# Designing a minibinder for a peroxiredoxin

Target, a peroxiredoxin from Pseudomonadota (possibly one domain of it): MDLLMIVSTPKAEPIALGLAGAAGRSGVEWGVFFTNDGVKALASADLVAALSSATISIACQDSWQHHMGEVRCPVELGSQTNNSLAVADAAKIVSL

Starting binder, 83 residues: SRERVQRLFEGLSPAAQDAFVLILSSVQYKDPNASPEENQEAIRKKFKEKADTDFPDAYNKLSPKEKKEVFNVFIEMFIILNQ

This is the structural model for those sequences.
């Protein structure tokens, strides 16, 4: 995987969407991990649609439960262990 | 600040954004024995190498203004990501 984005705040939604669009257009293999308050960025329909070009899309299960409760998560729920494994696989990591 | 990087990136044309992501994804440099200033200078040199050698088609089609903007966004993001 060429690029892993870590989204830890909903304020990062516009930059995450922009990077996802550019990565999809340019053929960069990318993934995203949503953690903490960043899980709220998944309320963006545009961002969720962009995830179809991602190799991996995971939201932290504890963060999702804390911030979104019983709302169905549009991506796979995972742990900080899943983030550590994705980080180990990524050539470049950007924390937004 | 991250808000500044976001605004600068959003101001890039789609072609400039594409070049930015290609270069961002391929440039990896951090020497734990070097000072932050030394690492920043090394990454500036690496950017120019990647842009001119590895991604000439994506980078060379940009206007001179777009090239400067891509370089500026890249340096600002590198500084934030290595804080």
């Amino acid at each position: 995987m060429d690029l892993l984005m870590i989204v830890s705040t909903p304020k990062a939604e516009p930059i995450a969407l922009g990077l996802a669009g550019a990565a999809g257009r340019s053929g960069v293999e990318w993934g995203v991990f949503f953690t903490n308050d960043g899980v709220k960025a998944l309320a963006s329909a545009d961002l969720v649609a962009a995830l179809s070009s991602a190799t991996i899309s995971i939201a932290c299960q504890d963060s999702w439960q804390h911030h979104m409760g019983e709302v169905r998560c549009p991506v796979e729920l995972g742990s900080q262990t899943n983030n550590s494994l994705a980080v180990a696989d990524a050539a470049k990591i950007v924390s937004l | 600040s991250r808000e500044r990087v976001q605004r600068l990136f959003e101001g890039l044309s789609p072609a400039a954004q594409d070049a930015f992501v290609l270069i961002l994804s391929s440039v990896q440099y951090k020497d734990p024995n070097a000072s932050p200033e030394e690492n920043q200078e090394a990454i500036r040199k690496k950017f120019k190498e990647k842009a001119d050698t590895d991604f000439p088609d994506a980078y060379n089609k940009l206007s001179p203004k777009e090239k400067k903007e891509v370089f500026n966004v890249f340096i600002e993001m590198f500084i934030i990501l290595n804080q």

The site combines a target helix, including Ile15, Gly18, Leu19, Ala22 and Arg25, with strand residues Leu3 and Lys92 to Leu96. The binder meets it mainly through its helices 1, 2 and 5. All structures and outcomes here are computed, not measured.

Each design makes substitutions in the parent sequence, the best binder so far, and is compared with it. The parent changes only where stated.

## 1. F9M

Binder Phe9, in helix 1, rests against target Ile15, Gly18 and Leu19. What happens with methionine there?

Result: Predicted affinity decreases sharply. Met9 reaches Ile15 and Leu19 but not Gly18. Binder Val5 gains contact with Ile15, while binder Gln17 loses its hydrogen bond to target Arg25. Glycine leaves a hollow in a helix surface, which a ring probably covers better than a thin chain.

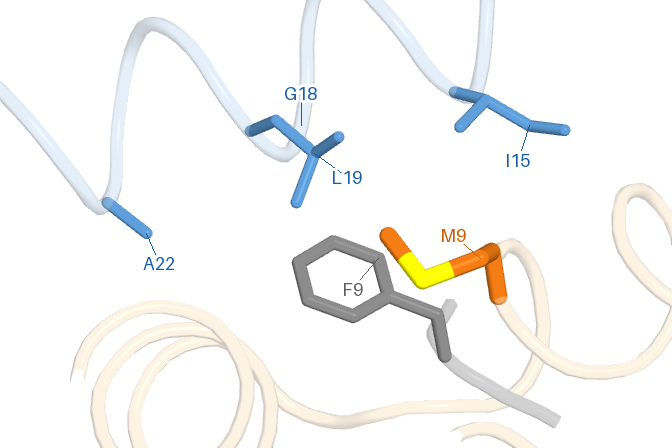
F9M, with the old side chain in gray, the new one in orange, and target Ile15, Gly18, Leu19 and Ala22 in blue. Each close-up shows one of several predicted models, with close polar atoms joined by dashes; the text counts only contacts that most of the models share.

## 2. Q6M

Binder Gln6, in helix 1, touches target Pro14. How does methionine compare?

Result: The substitution is predicted to be deleterious. Met6 leaves Pro14 for target Ala12 and Ile15, and binder Glu3 gains a salt bridge to target Lys11. These gains may not make up for uncovering Pro14.

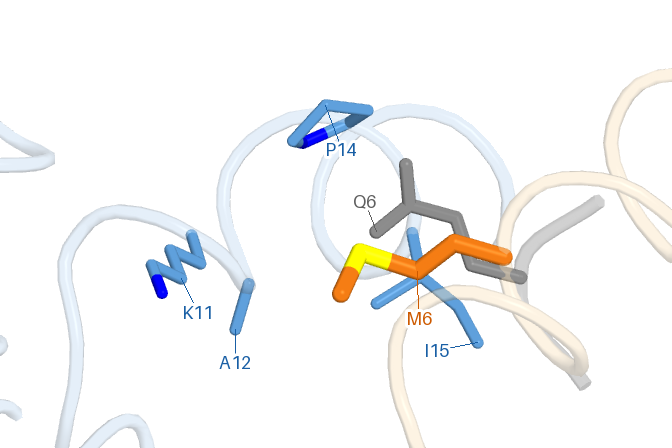
Q6M beside target Lys11, Ala12, Pro14 and Ile15.

## 3. Q17E

Binder Gln17, in helix 2, hydrogen-bonds to target Arg25. What does a negative charge do here?

Result: The design is much less likely to bind, by the model. Glu17 forms a salt bridge with Arg25, but binder Gln6 and Val21 lose contact with target Pro14 and Val28, respectively. Binder Asp18 already pairs with Arg25, so an adjacent acid may add more repulsion and desolvation cost than attraction.

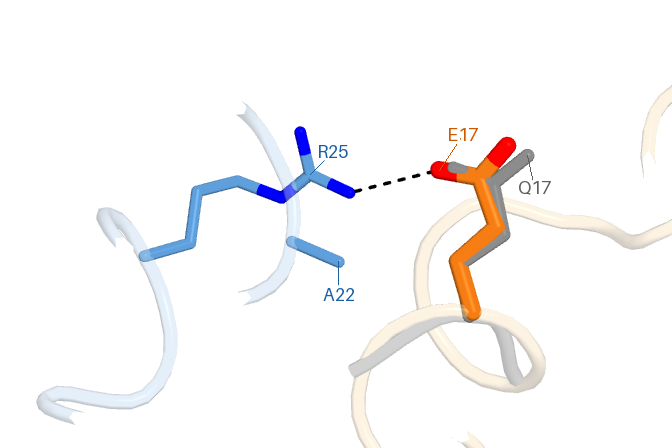
Q17E with target Ala22 and Arg25.

## 4. R2V

Binder Arg2, in helix 1, lies against target Leu96 and hydrogen-bonds to the backbone of target Ser95. How does valine fare?

Result: Predicted affinity increases, and R2V enters the parent sequence. Val2 gives up the hydrogen bond but keeps Leu96, and binder Val5 now meets target Ile15. A compact nonpolar side chain may help the helix settle on this hydrophobic patch.

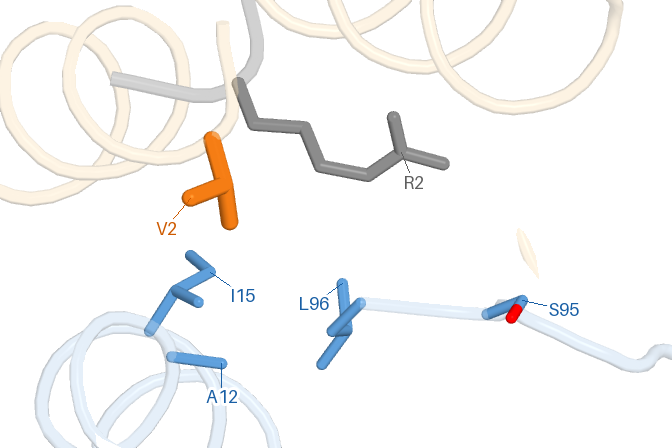
R2V among target Ala12, Ile15, Ser95 and Leu96.

## 5. L81N

Binder Leu81, in helix 5, contacts target Val94 and Ser95. What follows from a change to asparagine?

Result: The predicted effect is positive, and L81N is carried forward. Asn81 keeps those contacts and adds a hydrogen bond to the Ser95 backbone. Its short amide probably suits the exposed polar backbone of the strand.

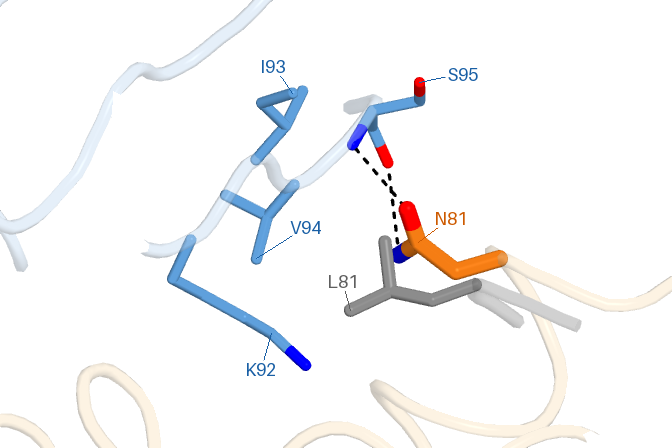
L81N alongside target Lys92, Ile93, Val94 and Ser95.

## 6. F9I

Binder Phe9 spans target Ile15, Gly18 and Leu19. What is the effect of branched isoleucine?

Result: The design is far inferior by the score. Like methionine, Ile9 keeps Ile15 and Leu19 but misses Gly18. Binder Val21 gains target Leu19, but the start of helix 1 loses packing against target Lys11 and Ala12. Hydrophobicity without the ring's shape seems insufficient.

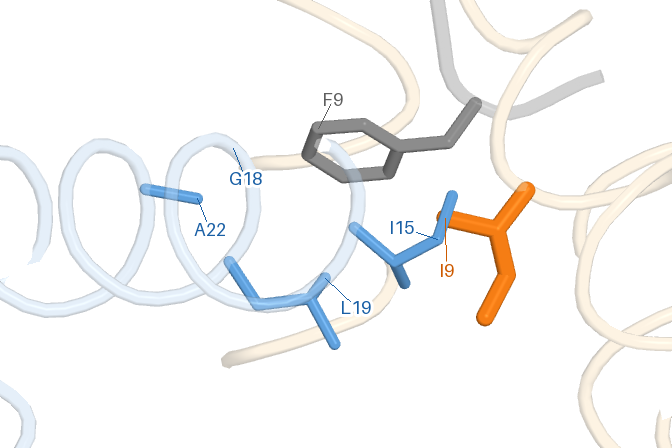
F9I facing target Ile15, Gly18 and Leu19.

## 7. N81F

Binder Asn81 sits against target Val94 and Ser95, bonding to the latter's backbone. What does phenylalanine do in its place?

Result: Predicted affinity decreases greatly. Phe81 only grazes those residues, and its ring cannot make the hydrogen bond. Helix 1 also loses packing against target Lys11 and Leu96. This position appears to need polar fit more than bulk.

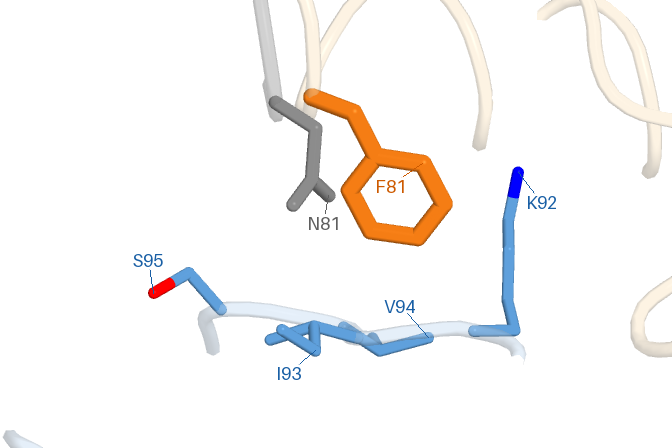
N81F next to target Lys92 through Ser95.

## 8. E3K, V21F and N81Q

Binder Glu3 forms a salt bridge with target Lys11, binder Val21 touches target Ala22, Ala23 and Val28, and binder Asn81 bonds to target Ser95. What happens when all three change?

Result: The combination is predicted to be strongly deleterious. Lys3 has no lasting target contact, Phe21 adds target Leu3, and Gln81 retains only target Val94. Binder Gln17 also loses its bond to target Arg25. Charge reversal near Lys11 and an overlong amide at 81 are plausible causes, but neither is isolated.

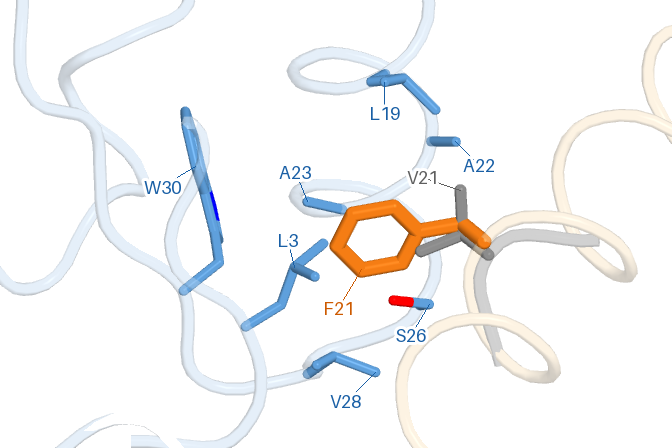
V21F among target Leu3, Ala22, Ala23 and Val28.

## 9. D18Y, S25T and I80S

Binder Asp18, in helix 2, contacts target Ser26 and forms a salt bridge with target Arg25. Binder Ser25 skims the target around Asp2 and Leu3, and binder Ile80 brushes target Ser95. How do these substitutions fare together?

Result: The predicted effect is strongly negative. Tyr18 still lies against Arg25 and Ser26 but has no charge to pair, while Thr25 and Ser80 remain marginal contacts. The backbone of binder Val27 loses its hydrogen bond to target Lys92. The missing salt bridge may contribute, though the three effects cannot be separated.

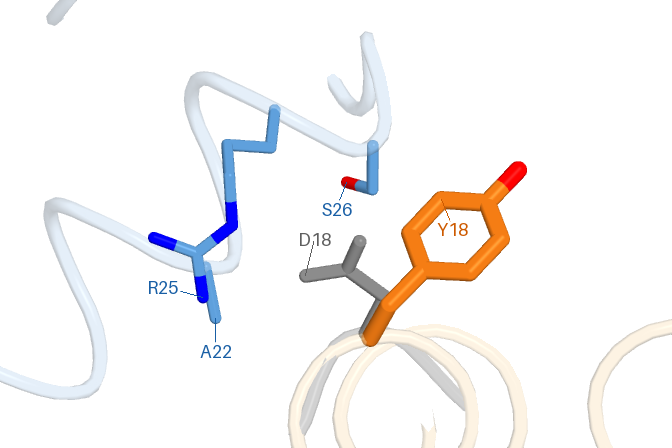
D18Y with target Ala22, Arg25 and Ser26.

## 10. F9D, V27I and Q28M

Binder Phe9 covers the patch around target Gly18. In a binder loop, the Val27 backbone bonds to target Lys92, and Gln28 touches that lysine and bonds to the backbone of target Ala91. What does replacing all three do?

Result: By the model, binding becomes far less likely. No reliable placement of the binder emerges, so its new contacts are unknown. Burying aspartate on a nonpolar patch is probably costly, but the loop substitutions may also matter.

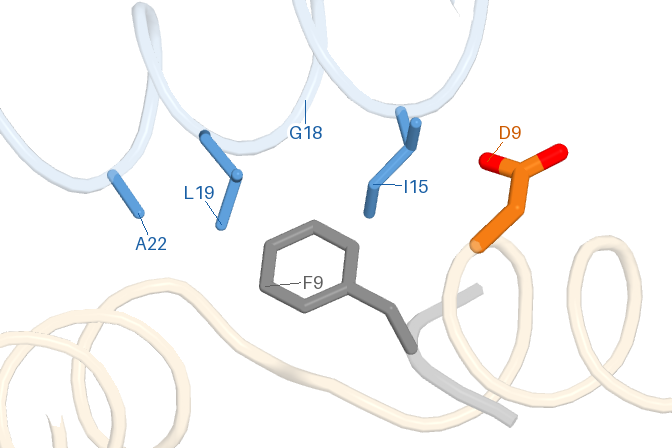
F9D laid onto the earlier design's pose, near target Ile15, Gly18 and Leu19.

## 11. L24F

Binder Leu24, in helix 2, leans on target Val94. How does an aromatic ring compare?

Result: The substitution is predicted to be neutral, and the parent keeps leucine. Phe24 reaches target Leu3 and Lys92 as well as Val94, and binder Met77 meets target Leu19. There seems to be room for a larger hydrophobe, without a clear reward.

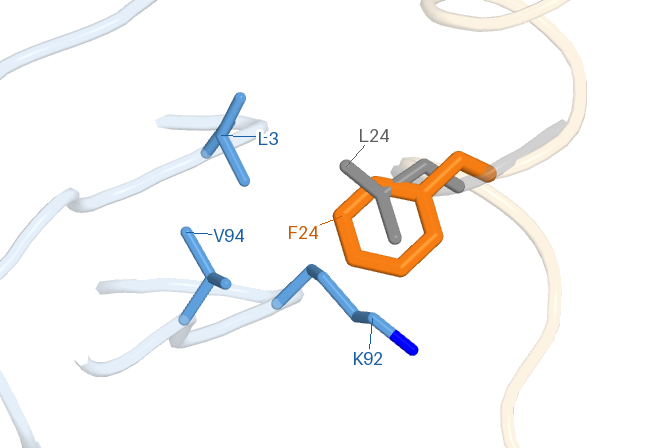
L24F beside target Leu3, Lys92 and Val94.

## 12. V2R

In the current parent, binder Val2 touches target Lys11, Ala12 and Leu96. What happens if arginine returns?

Result: Predicted affinity is about unchanged, and valine stays. Arg2 contacts only Leu96, without its earlier bond to target Ser95, and binder Val5 leaves target Ile15. Valine's advantage in design 4 may depend on context, since binder Asn81 is now present, but the contacts do not explain the difference.

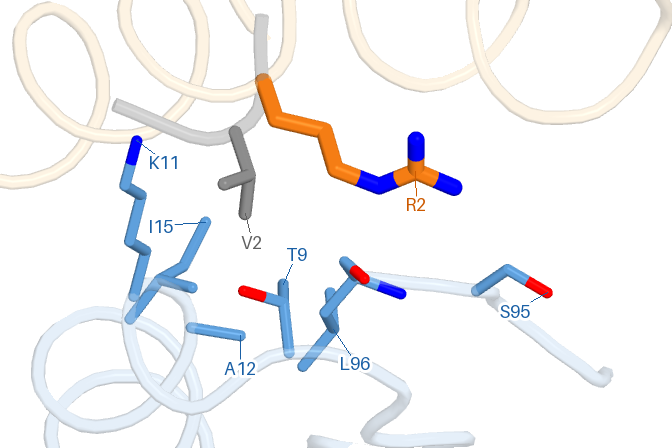
V2R among target Lys11, Ala12, Ser95 and Leu96.

## 13. V21L

Binder Val21, in helix 2, nestles against target Ala22, Ala23 and Val28. What does the longer leucine do?

Result: The design is about level by the score and is not kept. Leu21 adds target Leu19, while binder Asp18 and Leu22 lose contact with target Ser26 and Val28, respectively. The gain and losses may cancel.

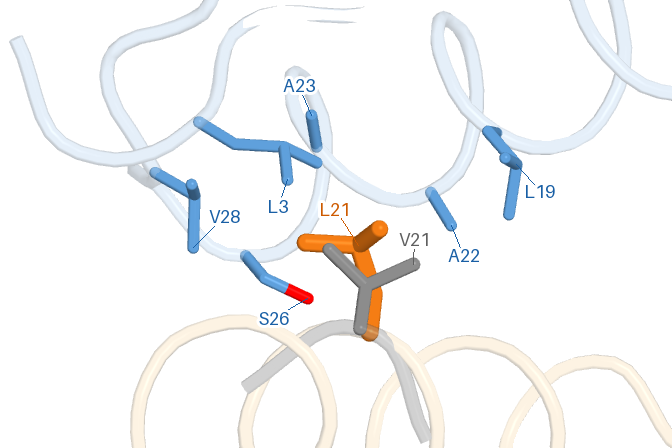
V21L facing target Leu19, Ala22, Ala23 and Val28.

## 14. Q6I

Binder Gln6 now touches target Pro14 and Ile15. How does isoleucine fare?

Result: The predicted effect is negligible, so glutamine remains. Ile6 holds the same contacts, although the start of helix 1 loses packing against target Lys11 and Leu96. Unlike methionine, isoleucine stays on Pro14, which may be why it is tolerated.

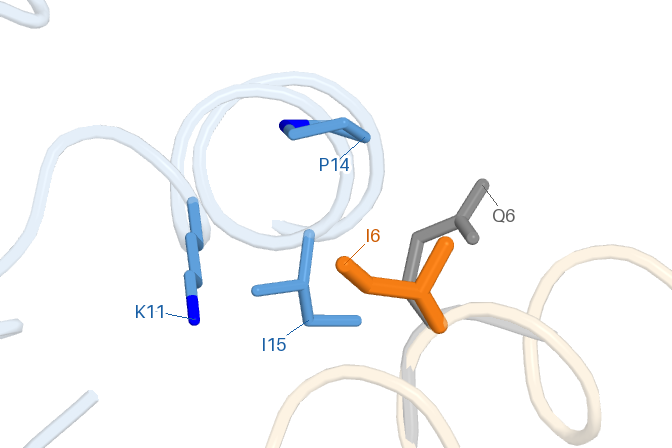
Q6I with target Lys11, Pro14 and Ile15.

## 15. F9L, P14W and N81I

Binder Phe9 covers target Ile15, Gly18 and Leu19. The binder's own Pro14, in helix 2, just reaches target Arg25, and binder Asn81 bonds to target Ser95. What is the combined effect of changing them?

Result: Predicted affinity decreases steeply. Leu9 retains only Ile15, Trp14 lies against Arg25, and Ile81 skims the target strand without the hydrogen bond. The losses at 9 and 81 echo designs 1, 6 and 7, so both probably contribute.

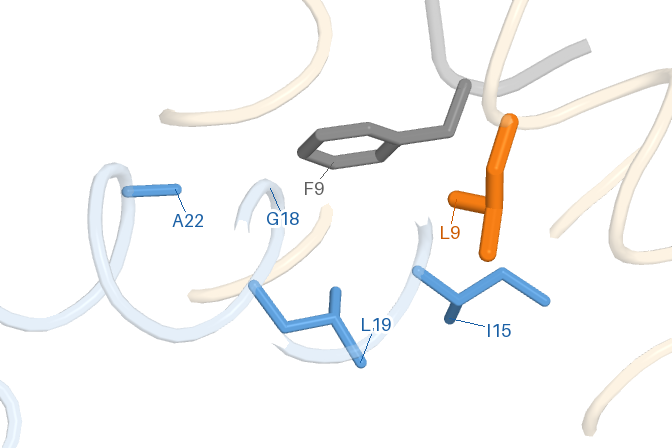
F9L opposite target Ile15, Gly18 and Leu19.

## 16. L24K

Binder Leu24 contacts target Val94. What happens with lysine there?

Result: The substitution is predicted to be highly deleterious, and the model finds no trustworthy arrangement of the complex. Since leucine and phenylalanine both fit, the likely problem is a charge placed against nonpolar Val94 and near the positive target Lys92.

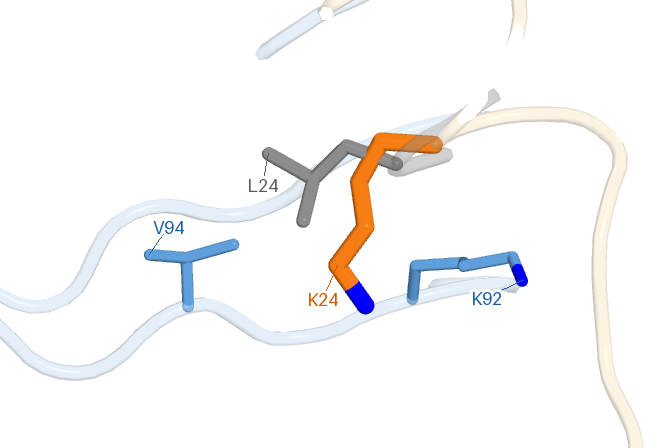
L24K near target Lys92 and Val94.

## 17. V2I, L22Q and S26M

Binder Val2 touches target Lys11, Ala12 and Leu96. In helix 2, binder Leu22 meets target Ser26 and Val28, while the binder's own Ser26 has no persistent target contact. How does this combination fare?

Result: The design is superior by the score and becomes the parent sequence. Ile2 contacts target Ala12, Ile15 and Leu96, Gln22 keeps only target Ser26, and Met26 finds no stable partner on the target. Binder Leu24 and Ser25 gain target Leu3 and Asp2, respectively, while some packing is lost elsewhere, including binder Val21 against target Val28. Isoleucine's extra reach may help, but no single substitution can be credited.

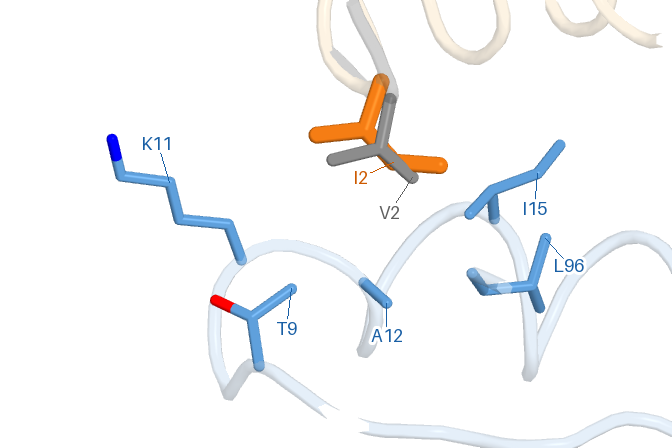
V2I among target Lys11, Ala12, Ile15 and Leu96.

## The resulting binder

Design 17 is the best overall, with a confidently modelled interface and far better predicted binding than the start. Its net substitutions are R2I, L22Q, S26M and L81N.

Final sequence: SIERVQRLFEGLSPAAQDAFVQILSMVQYKDPNASPEENQEAIRKKFKEKADTDFPDAYNKLSPKEKKEVFNVFIEMFIINNQ

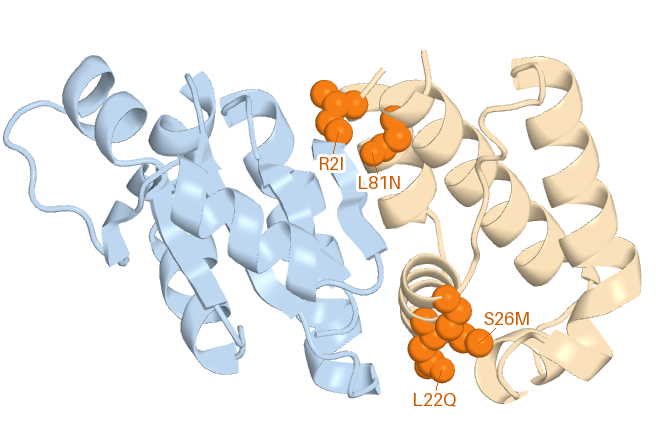
The whole final complex, with the target in pale blue, the binder in pale orange and side chains that differ from the start as orange spheres.

## What this target wants

Along the target helix, the predictions favor phenylalanine at binder position 9, covering target Ile15, Gly18 and Leu19. They also favor neutral Gln17 beside acidic Asp18 on the binder, both engaging target Arg25.

Along the target strand, they favor asparagine at binder position 81 for the Ser95 backbone, and leucine or phenylalanine at binder position 24 against Val94. A branched hydrophobe suits binder position 2, though its advantage varies with context. Binder position 6 accepts glutamine or isoleucine, and 21 accepts valine or leucine.

In the binder, the predictions argue against aliphatic replacements at 9, methionine at 6, glutamate at 17, lysine at 24 and phenylalanine at 81. Removing the acids at 3 and 18 also looks risky, although that evidence comes only from combined substitutions.